User: A tyrosine sits among the nonpolar side chains of a helix in my target, a MarR family winged helix-turn-helix transcriptional regulator from Clostridioides difficile. How does my nanobody meet that site?

Target: MNSNSEEKLNDVFLQLMRIYFIRTHFYFDKLGLYHGQPQILFSLKMKDGQSQKELADKRKVKASTTTVMIKRMEKAGLVERKQDEKDQRVSRIFLTDKGLEICNKVEEFNKELERDFF

Starting nanobody: QVQLVESGGGLVQAGGSLRLSCAASGLTFDDYAMGWFRQAPGKEREFVAAITWLGATFYADSVKGRFTISRDNSKNTQYLQMNSLKPEDTAVYYCAALGLTDKETLEFEQYWGQGTQVTVSS

This is the structural model for those sequences.
């Protein structure tokens, strides 16, 4: 069991991380992002053109959950799907200009939080 | 039940390197910020490094440029690469996880590992 569950550590830093979580989640709500979508966006920013399977595997979630999420993101204009050139049963997911803009806004927001607290 | 288990600690000479691992069960890293804290004998536990669920990283000034935190969500594991180790890095290193469990009530859960000893000899 967790012998270190006592709150004797640097509570100020943990409170700053909690504020980071809260502000980031409210910012995502303002941007209209659903749970899990920011992680997909940033994964595609690092490596565009991933398959739905690759994205699902990285998140350790069911493929059906990832399919629903990708469909919602495509409808919102954040990503686009294209068939793989060599295997048309494989969908490749690409970040749109709107999706990249959202990533940049989140990154700038994170830098502002970093300056305010660190 | 959530468990965090640290590994990779040990004895190393000054200037050397170690890689700590923290494997999680009972939670999915996608939804948590992960971090490392350390406690030297007779001192309060201090922050070392953190990585958010979006991959942003934060470091204590004393370890910047020497330590790198990372995560592999497919293995549900986070890592702390420690380079250019100094005797003052000697401590028990604790893995921590922090997640928001209810956005409307702003409730958080935090979890801690049992720690792994790092000893840096001169």
């Amino acid at each position: 069991m967790n012998s270190n569950s006592e709150e004797k550590l640097n509570d100020v830093f943990l409170q700053l991380m909690r504020i980071y979580f809260i502000r980031t989640h409210f910012y995502f709500d303002k941007l209209g992002l659903y749970h899990g979508q920011p992680q997909i966006l940033f994964s595609l920013k690092m490596k565009d053109g991933q398959s739905q399977k690759e994205l699902a595997d990285k998140r350790k979630v069911k493929a059906s959950t990832t399919t629903v999420m990708i469909k919602r993101m495509e409808k919102a204009g954040l990503v686009e799907r294209k068939q793989d050139e060599k295997d048309q049963r494989v969908s490749r997911i690409f970040l749109t200009d709107k999706g990249l803009e959202i990533c940049n806004k989140v990154e700038e927001f994170n830098k502002e939080l970093e300056r305010d607290f660190f | 039940q959530v468990q965090l288990v640290e590994s990779g600690g040990g004895l190393v000479q000054a200037g050397g390197s170690l890689r700590l691992s923290c494997a999680a069960s009972g939670l999915t890293f996608d939804d948590y910020a992960m971090g490392w804290f350390r406690q030297a004998p007779g001192k309060e536990r201090e922050f070392v490094a953190a990585i958010t669920w979006l991959g942003a990283t934060f470091y204590a000034d004393s370890v910047k440029g020497r330590f790198t935190i990372s995560r592999d969500n497919s293995k549900n594991t986070q890592y702390l690469q420690m380079n250019s180790l100094k005797p003052e890095d000697t401590a028990v290193y604790y893995c921590a996880a922090l997640g928001l469990t209810d956005k409307e009530t702003l409730e958080f859960e935090q979890y801690w590992g049992q720690g792994t000893q790092v000893t840096v000899s001169s």

Reply: All structures and outcomes here are computed predictions, untested by experiment. Numbering runs sequentially along each chain rather than by an antibody scheme. That tyrosine, target Tyr20, lies against the binder's CDR2 loop. CDR3 covers target Arg18, Phe21 and His25, while CDR1 reaches target Gln39 and Arg59. Each binder mutant is compared with the incumbent, the best design so far.

User: What does Thr52Gly + Phe58Trp do?

Reply: Predicted affinity increases, and this mutant becomes the incumbent. Binder Thr52 rests on target Tyr20, which glycine only grazes. Binder Trp58 keeps target Tyr20 and Phe118 and trades Glu114 for Met17 and Phe117. The pose shifts too, and this comparison cannot credit either mutation alone.

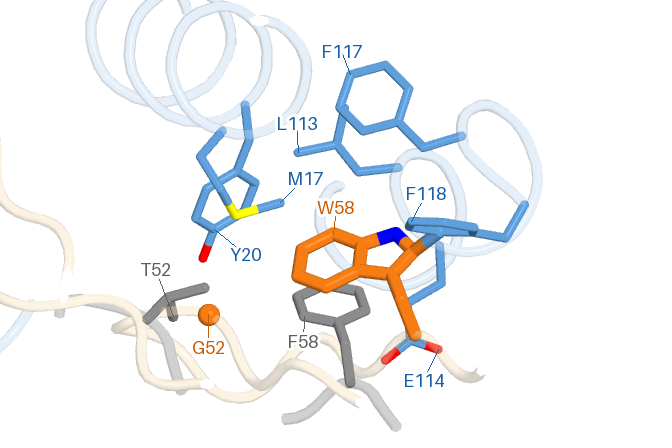
Thr52Gly + Phe58Trp near target Met17, Tyr20, Phe117 and Phe118, with old side chains gray, new ones orange and target residues blue. In every panel, a dashed line is a polar contact in that particular model; the discussion ignores those that don't recur across predictions.

User: And Gly52Thr by itself?

Reply: It comes out behind in the prediction, so glycine stays. Threonine hydrogen-bonds to target Tyr20, but the backbones of binder Trp53 and Leu54 lose their bonds to that tyrosine. Glycine probably leaves room for the loop to approach it.

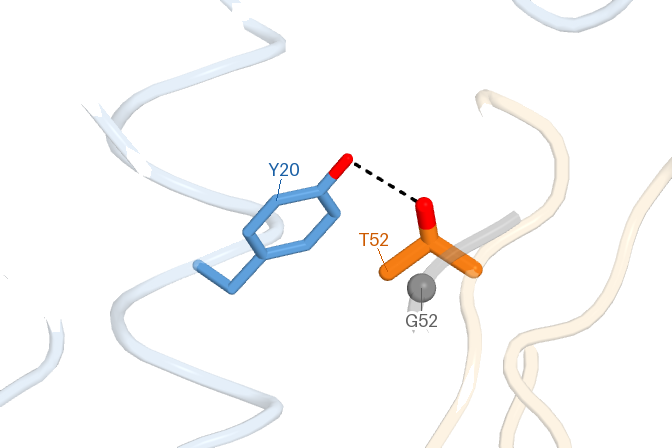
Gly52Thr beside target Tyr20.

User: What about Asp31Leu in CDR1?

Reply: Predicted affinity is about unchanged, and aspartate stays. Its hydrogen bond to target Gln39 and salt bridge to Arg59 give way to packing against Gln39, suggesting that those polar links are replaceable.

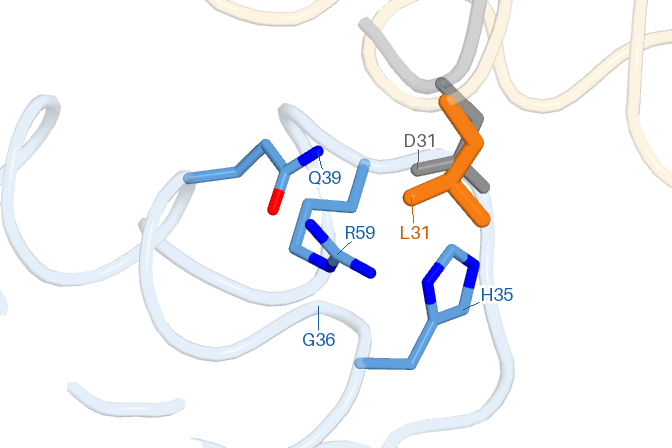
Asp31Leu near target Gln39 and Arg59.

User: How does Trp58Phe fare?

Reply: It comes out about level in the prediction, so tryptophan remains. The smaller ring still meets target Met17, Tyr20, Phe117 and Phe118, and adds Glu114. This points to binder Gly52 as the main source of the earlier gain.

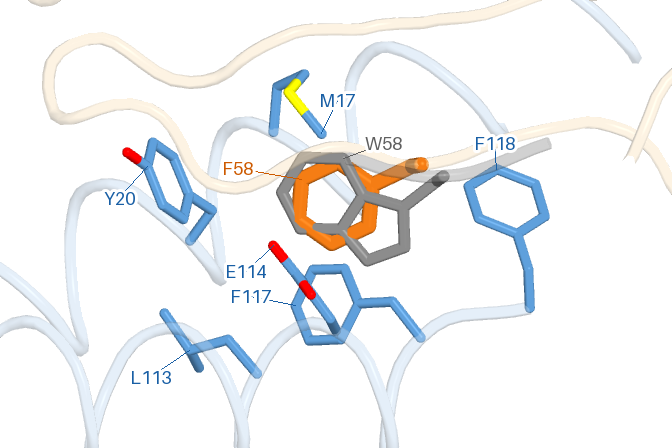
Trp58Phe among target Met17, Tyr20, Phe117 and Phe118.

User: What happens with Leu54Glu in CDR2?

Reply: Predicted affinity decreases sharply. Leucine lies against target Phe28 and Phe42 while its backbone bonds to Tyr20 and Asn110. The mutant has no reliable pose, plausibly because burying a charge among aromatic rings is costly.

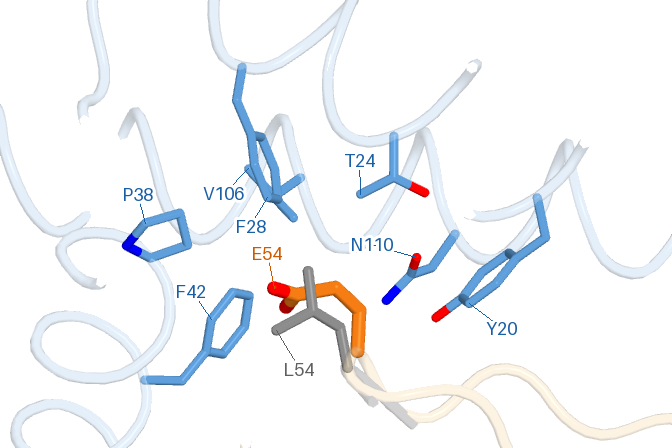
Leu54Glu laid onto the incumbent's pose, near target Phe28 and Phe42.

User: And the opposite charge, Leu54Lys?

Reply: It is also expected to reduce affinity greatly, and leucine stays. The binder cannot be placed with confidence, which suggests that the patch around target Phe28 and Phe42 disfavors charge of either sign.

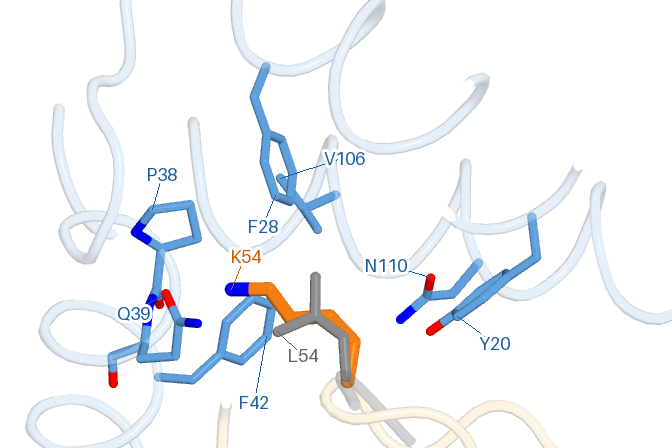
Leu54Lys laid onto the incumbent's pose, near target Phe28, Pro38 and Phe42.

User: What does Trp58Ser do?

Reply: It comes out far behind in the prediction, with no dependable pose. Small, polar serine presumably cannot cover target Met17, Tyr20, Phe117 and Phe118 as either aromatic side chain does.

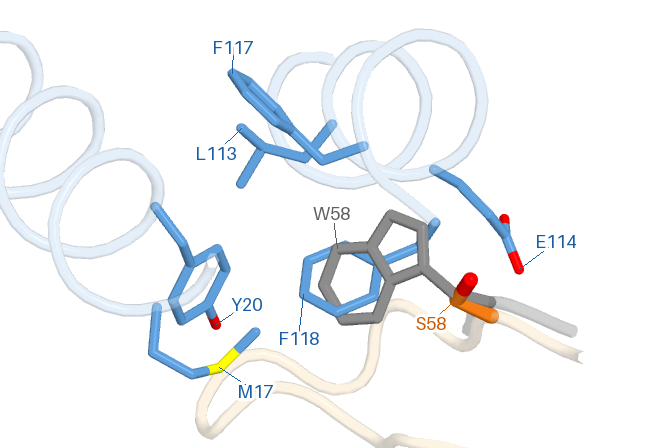
Trp58Ser with target Met17, Tyr20, Phe117 and Phe118.

User: How about Trp53Tyr in CDR2?

Reply: This is expected to enhance affinity and is carried forward. Tyrosine gives up target His25 but keeps Tyr20, Phe21, Thr24, Phe28 and Gln39, and adds a hydrogen bond to Thr24. A ring bearing a hydroxyl seems to suit this partly polar surface.

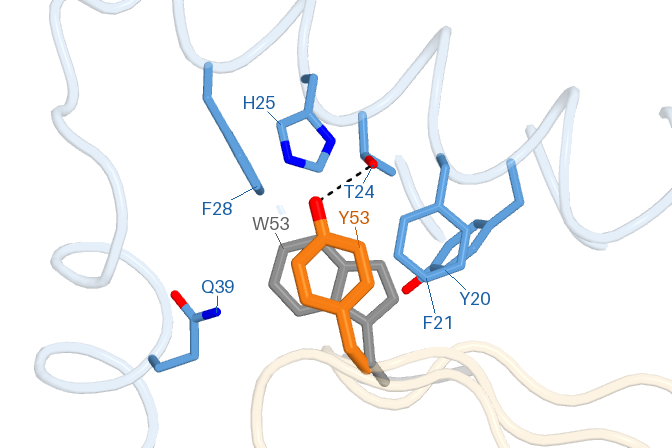
Trp53Tyr among target Tyr20, Phe21, Thr24 and Phe28.

User: And Phe108Tyr in CDR3?

Reply: Predicted affinity holds about steady, so phenylalanine stays. Both rings rest on target Arg18 and Phe21, and the hydroxyl finds no evident partner.

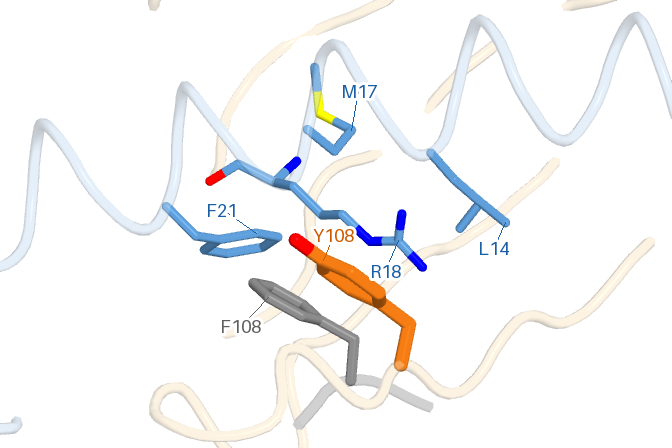
Phe108Tyr beside target Arg18 and Phe21.

User: What about Tyr53Arg?

Reply: Predicted affinity decreases greatly, and no trustworthy pose emerges. Flexible, charged arginine is probably a poor substitute for a ring seated among target Tyr20, Phe21 and Phe28.

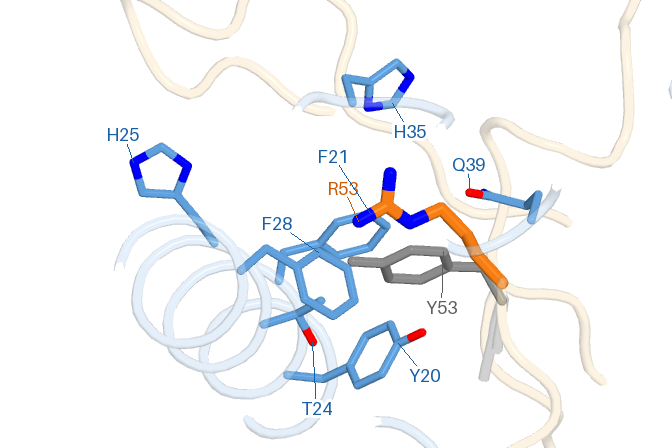
Tyr53Arg near target Tyr20, Phe21, Thr24 and Phe28.

User: How does Ala33Ser in CDR1 fare?

Reply: It comes out ahead in the prediction and becomes the incumbent. Serine touches target Met17 and Phe21 just as alanine does, while binder Leu54 trades target Pro38 and Gln39 for Thr24. The contacts do not explain the gain.

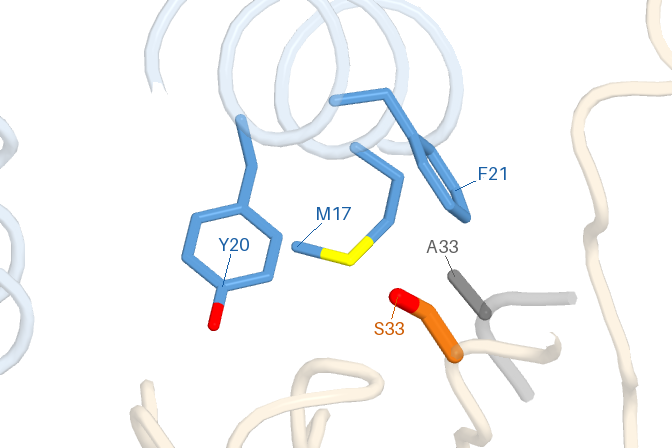
Ala33Ser beside target Met17, Tyr20 and Phe21.

User: What does Leu54Lys + Phe108Asn do?

Reply: The pair is expected to reduce affinity greatly. It replaces the leucine on target Phe28 and Phe42 and the ring on target Arg18 and Phe21, leaving the pose uncertain. Leu54Lys alone already carries a large penalty, so the asparagine's effect is unknown.

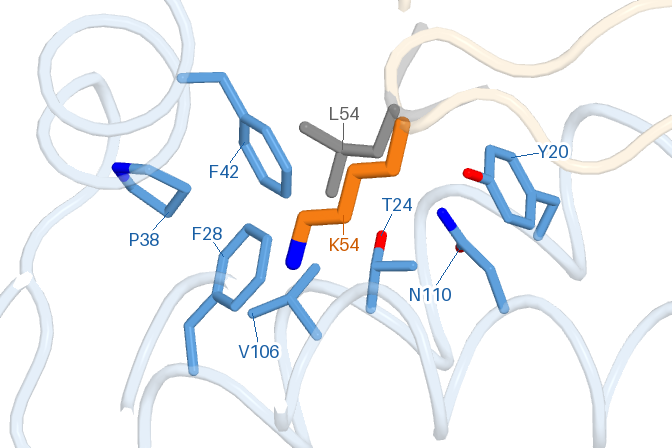
Leu54Lys laid onto the incumbent's pose, near target Thr24, Phe28 and Phe42.

User: And Phe108Asp alone?

Reply: It comes out roughly even in the prediction, and the incumbent stands. Aspartate loses target Phe21 but touches Leu14 and forms a salt bridge with Arg18. Charge pairing may offset the lost ring packing.

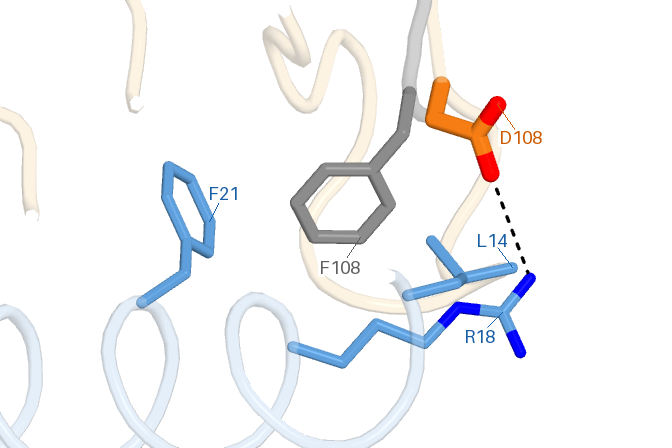
Phe108Asp with target Leu14, Arg18 and Phe21.

User: What happens with Gly52Ala + Tyr53Phe?

Reply: Predicted affinity decreases, so neither is kept. Alanine presses on target Tyr20, and binder Leu54 loses its backbone bond to that residue. Phenylalanine lacks the hydrogen bond to target Thr24. Crowding, the missing hydroxyl or both could be responsible.

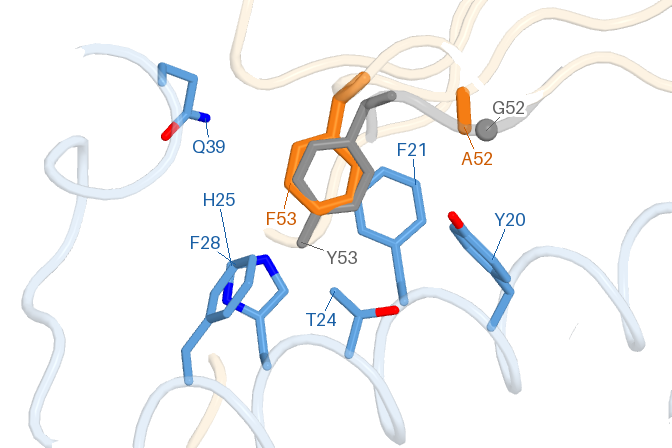
Gly52Ala + Tyr53Phe near target Tyr20, Phe21 and Thr24.

User: How about Tyr53Gln?

Reply: This mutant comes out far behind in the prediction. Glutamine makes a backbone bond to target Tyr20, but packs only against Phe21 and loses the bond to Thr24. Polarity apparently cannot replace the ring's broad surface.

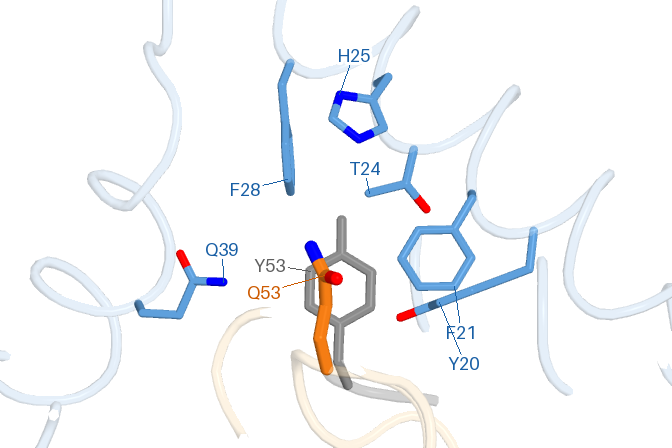
Tyr53Gln among target Tyr20, Phe21, Thr24 and Phe28.

User: And Leu54Arg + Leu100Phe?

Reply: Predicted affinity decreases steeply, and the binder has no reliable placement. In the incumbent, CDR3 Leu100 lies on target Phe21 and His25. Another charge facing target Phe28 and Phe42 is the likely cause, though the two mutations are not separated.

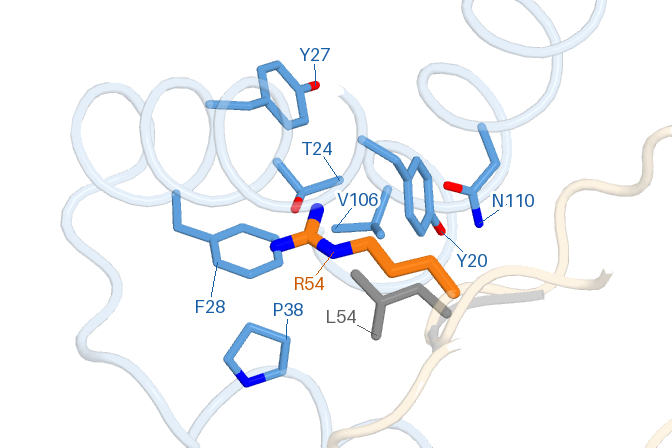
Leu54Arg laid onto the incumbent's pose, near target Thr24, Phe28 and Pro38.

User: What does Thr28Trp in the binder's CDR1 do?

Reply: It is expected to reduce affinity, so threonine stays. Threonine touches target Arg59 and hydrogen-bonds to its backbone, whereas tryptophan meets target Val61 instead. The new packing seems not to repay that loss.

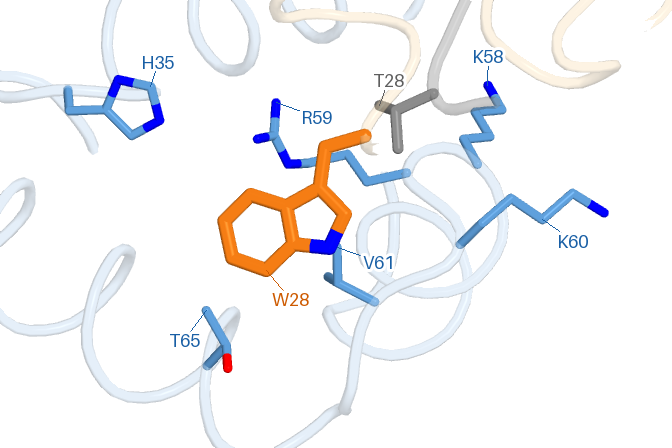
Thr28Trp near target Arg59 and Val61.

User: How does Trp58Phe fare on the present incumbent?

Reply: Predicted affinity increases, and phenylalanine is kept. Both rings touch target Leu16, Met17, Tyr20, Glu114, Phe117 and Phe118. Binder Leu54 gains target Pro38, Gln39 and Val106, while losing Thr24 and its backbone bond to Tyr20. The same mutation is neutral before Trp53Tyr and Ala33Ser, so its value appears to depend on the surrounding sequence.

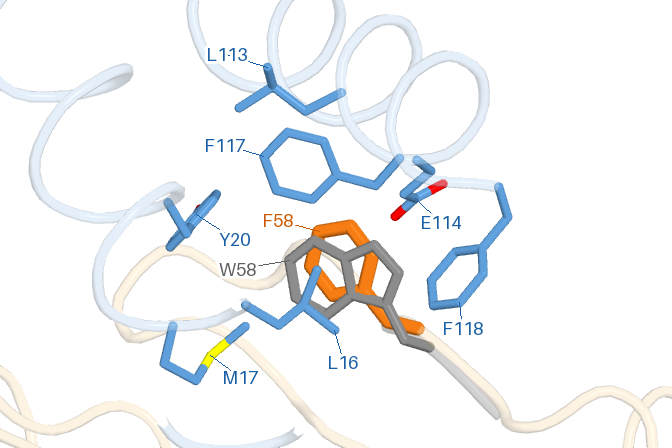
Trp58Phe among target Leu16, Met17, Tyr20, Phe117 and Phe118.

User: Where does that leave the design?

Reply: The best design carries Ala33Ser + Thr52Gly + Trp53Tyr, with its original Phe58 restored. It comes out far ahead of the start in the prediction, with a confidently modelled interface.

Final nanobody: QVQLVESGGGLVQAGGSLRLSCAASGLTFDDYSMGWFRQAPGKEREFVAAIGYLGATFYADSVKGRFTISRDNSKNTQYLQMNSLKPEDTAVYYCAALGLTDKETLEFEQYWGQGTQVTVSS

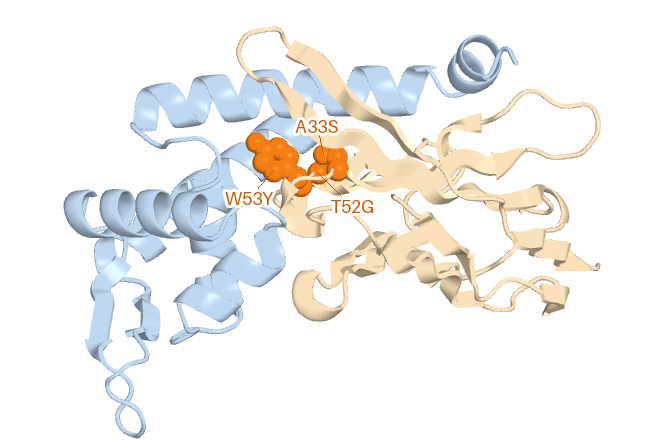
The whole final complex, with the target pale blue, the binder pale orange and side chains that differ from the start as orange spheres.

User: What does this target want from a binder?

Reply: The predictions favor a CDR2 loop fitted closely around target Tyr20. On the binder, that means glycine at 52, an aromatic ring at 53, preferably tyrosine bonding to target Thr24, and nonpolar leucine at 54 against target Phe28 and Phe42. Binder position 58 needs a ring to cover target Met17, Phe117 and Phe118, with phenylalanine preferred in the final setting.

In the binder's CDR1, the predictions favor serine over alanine at 33 and threonine over tryptophan at 28. Binder positions 31 and 108 tolerate quite different side chains. The changes to avoid are added bulk at 52, charge at 54, and loss of the ring at 53 or 58.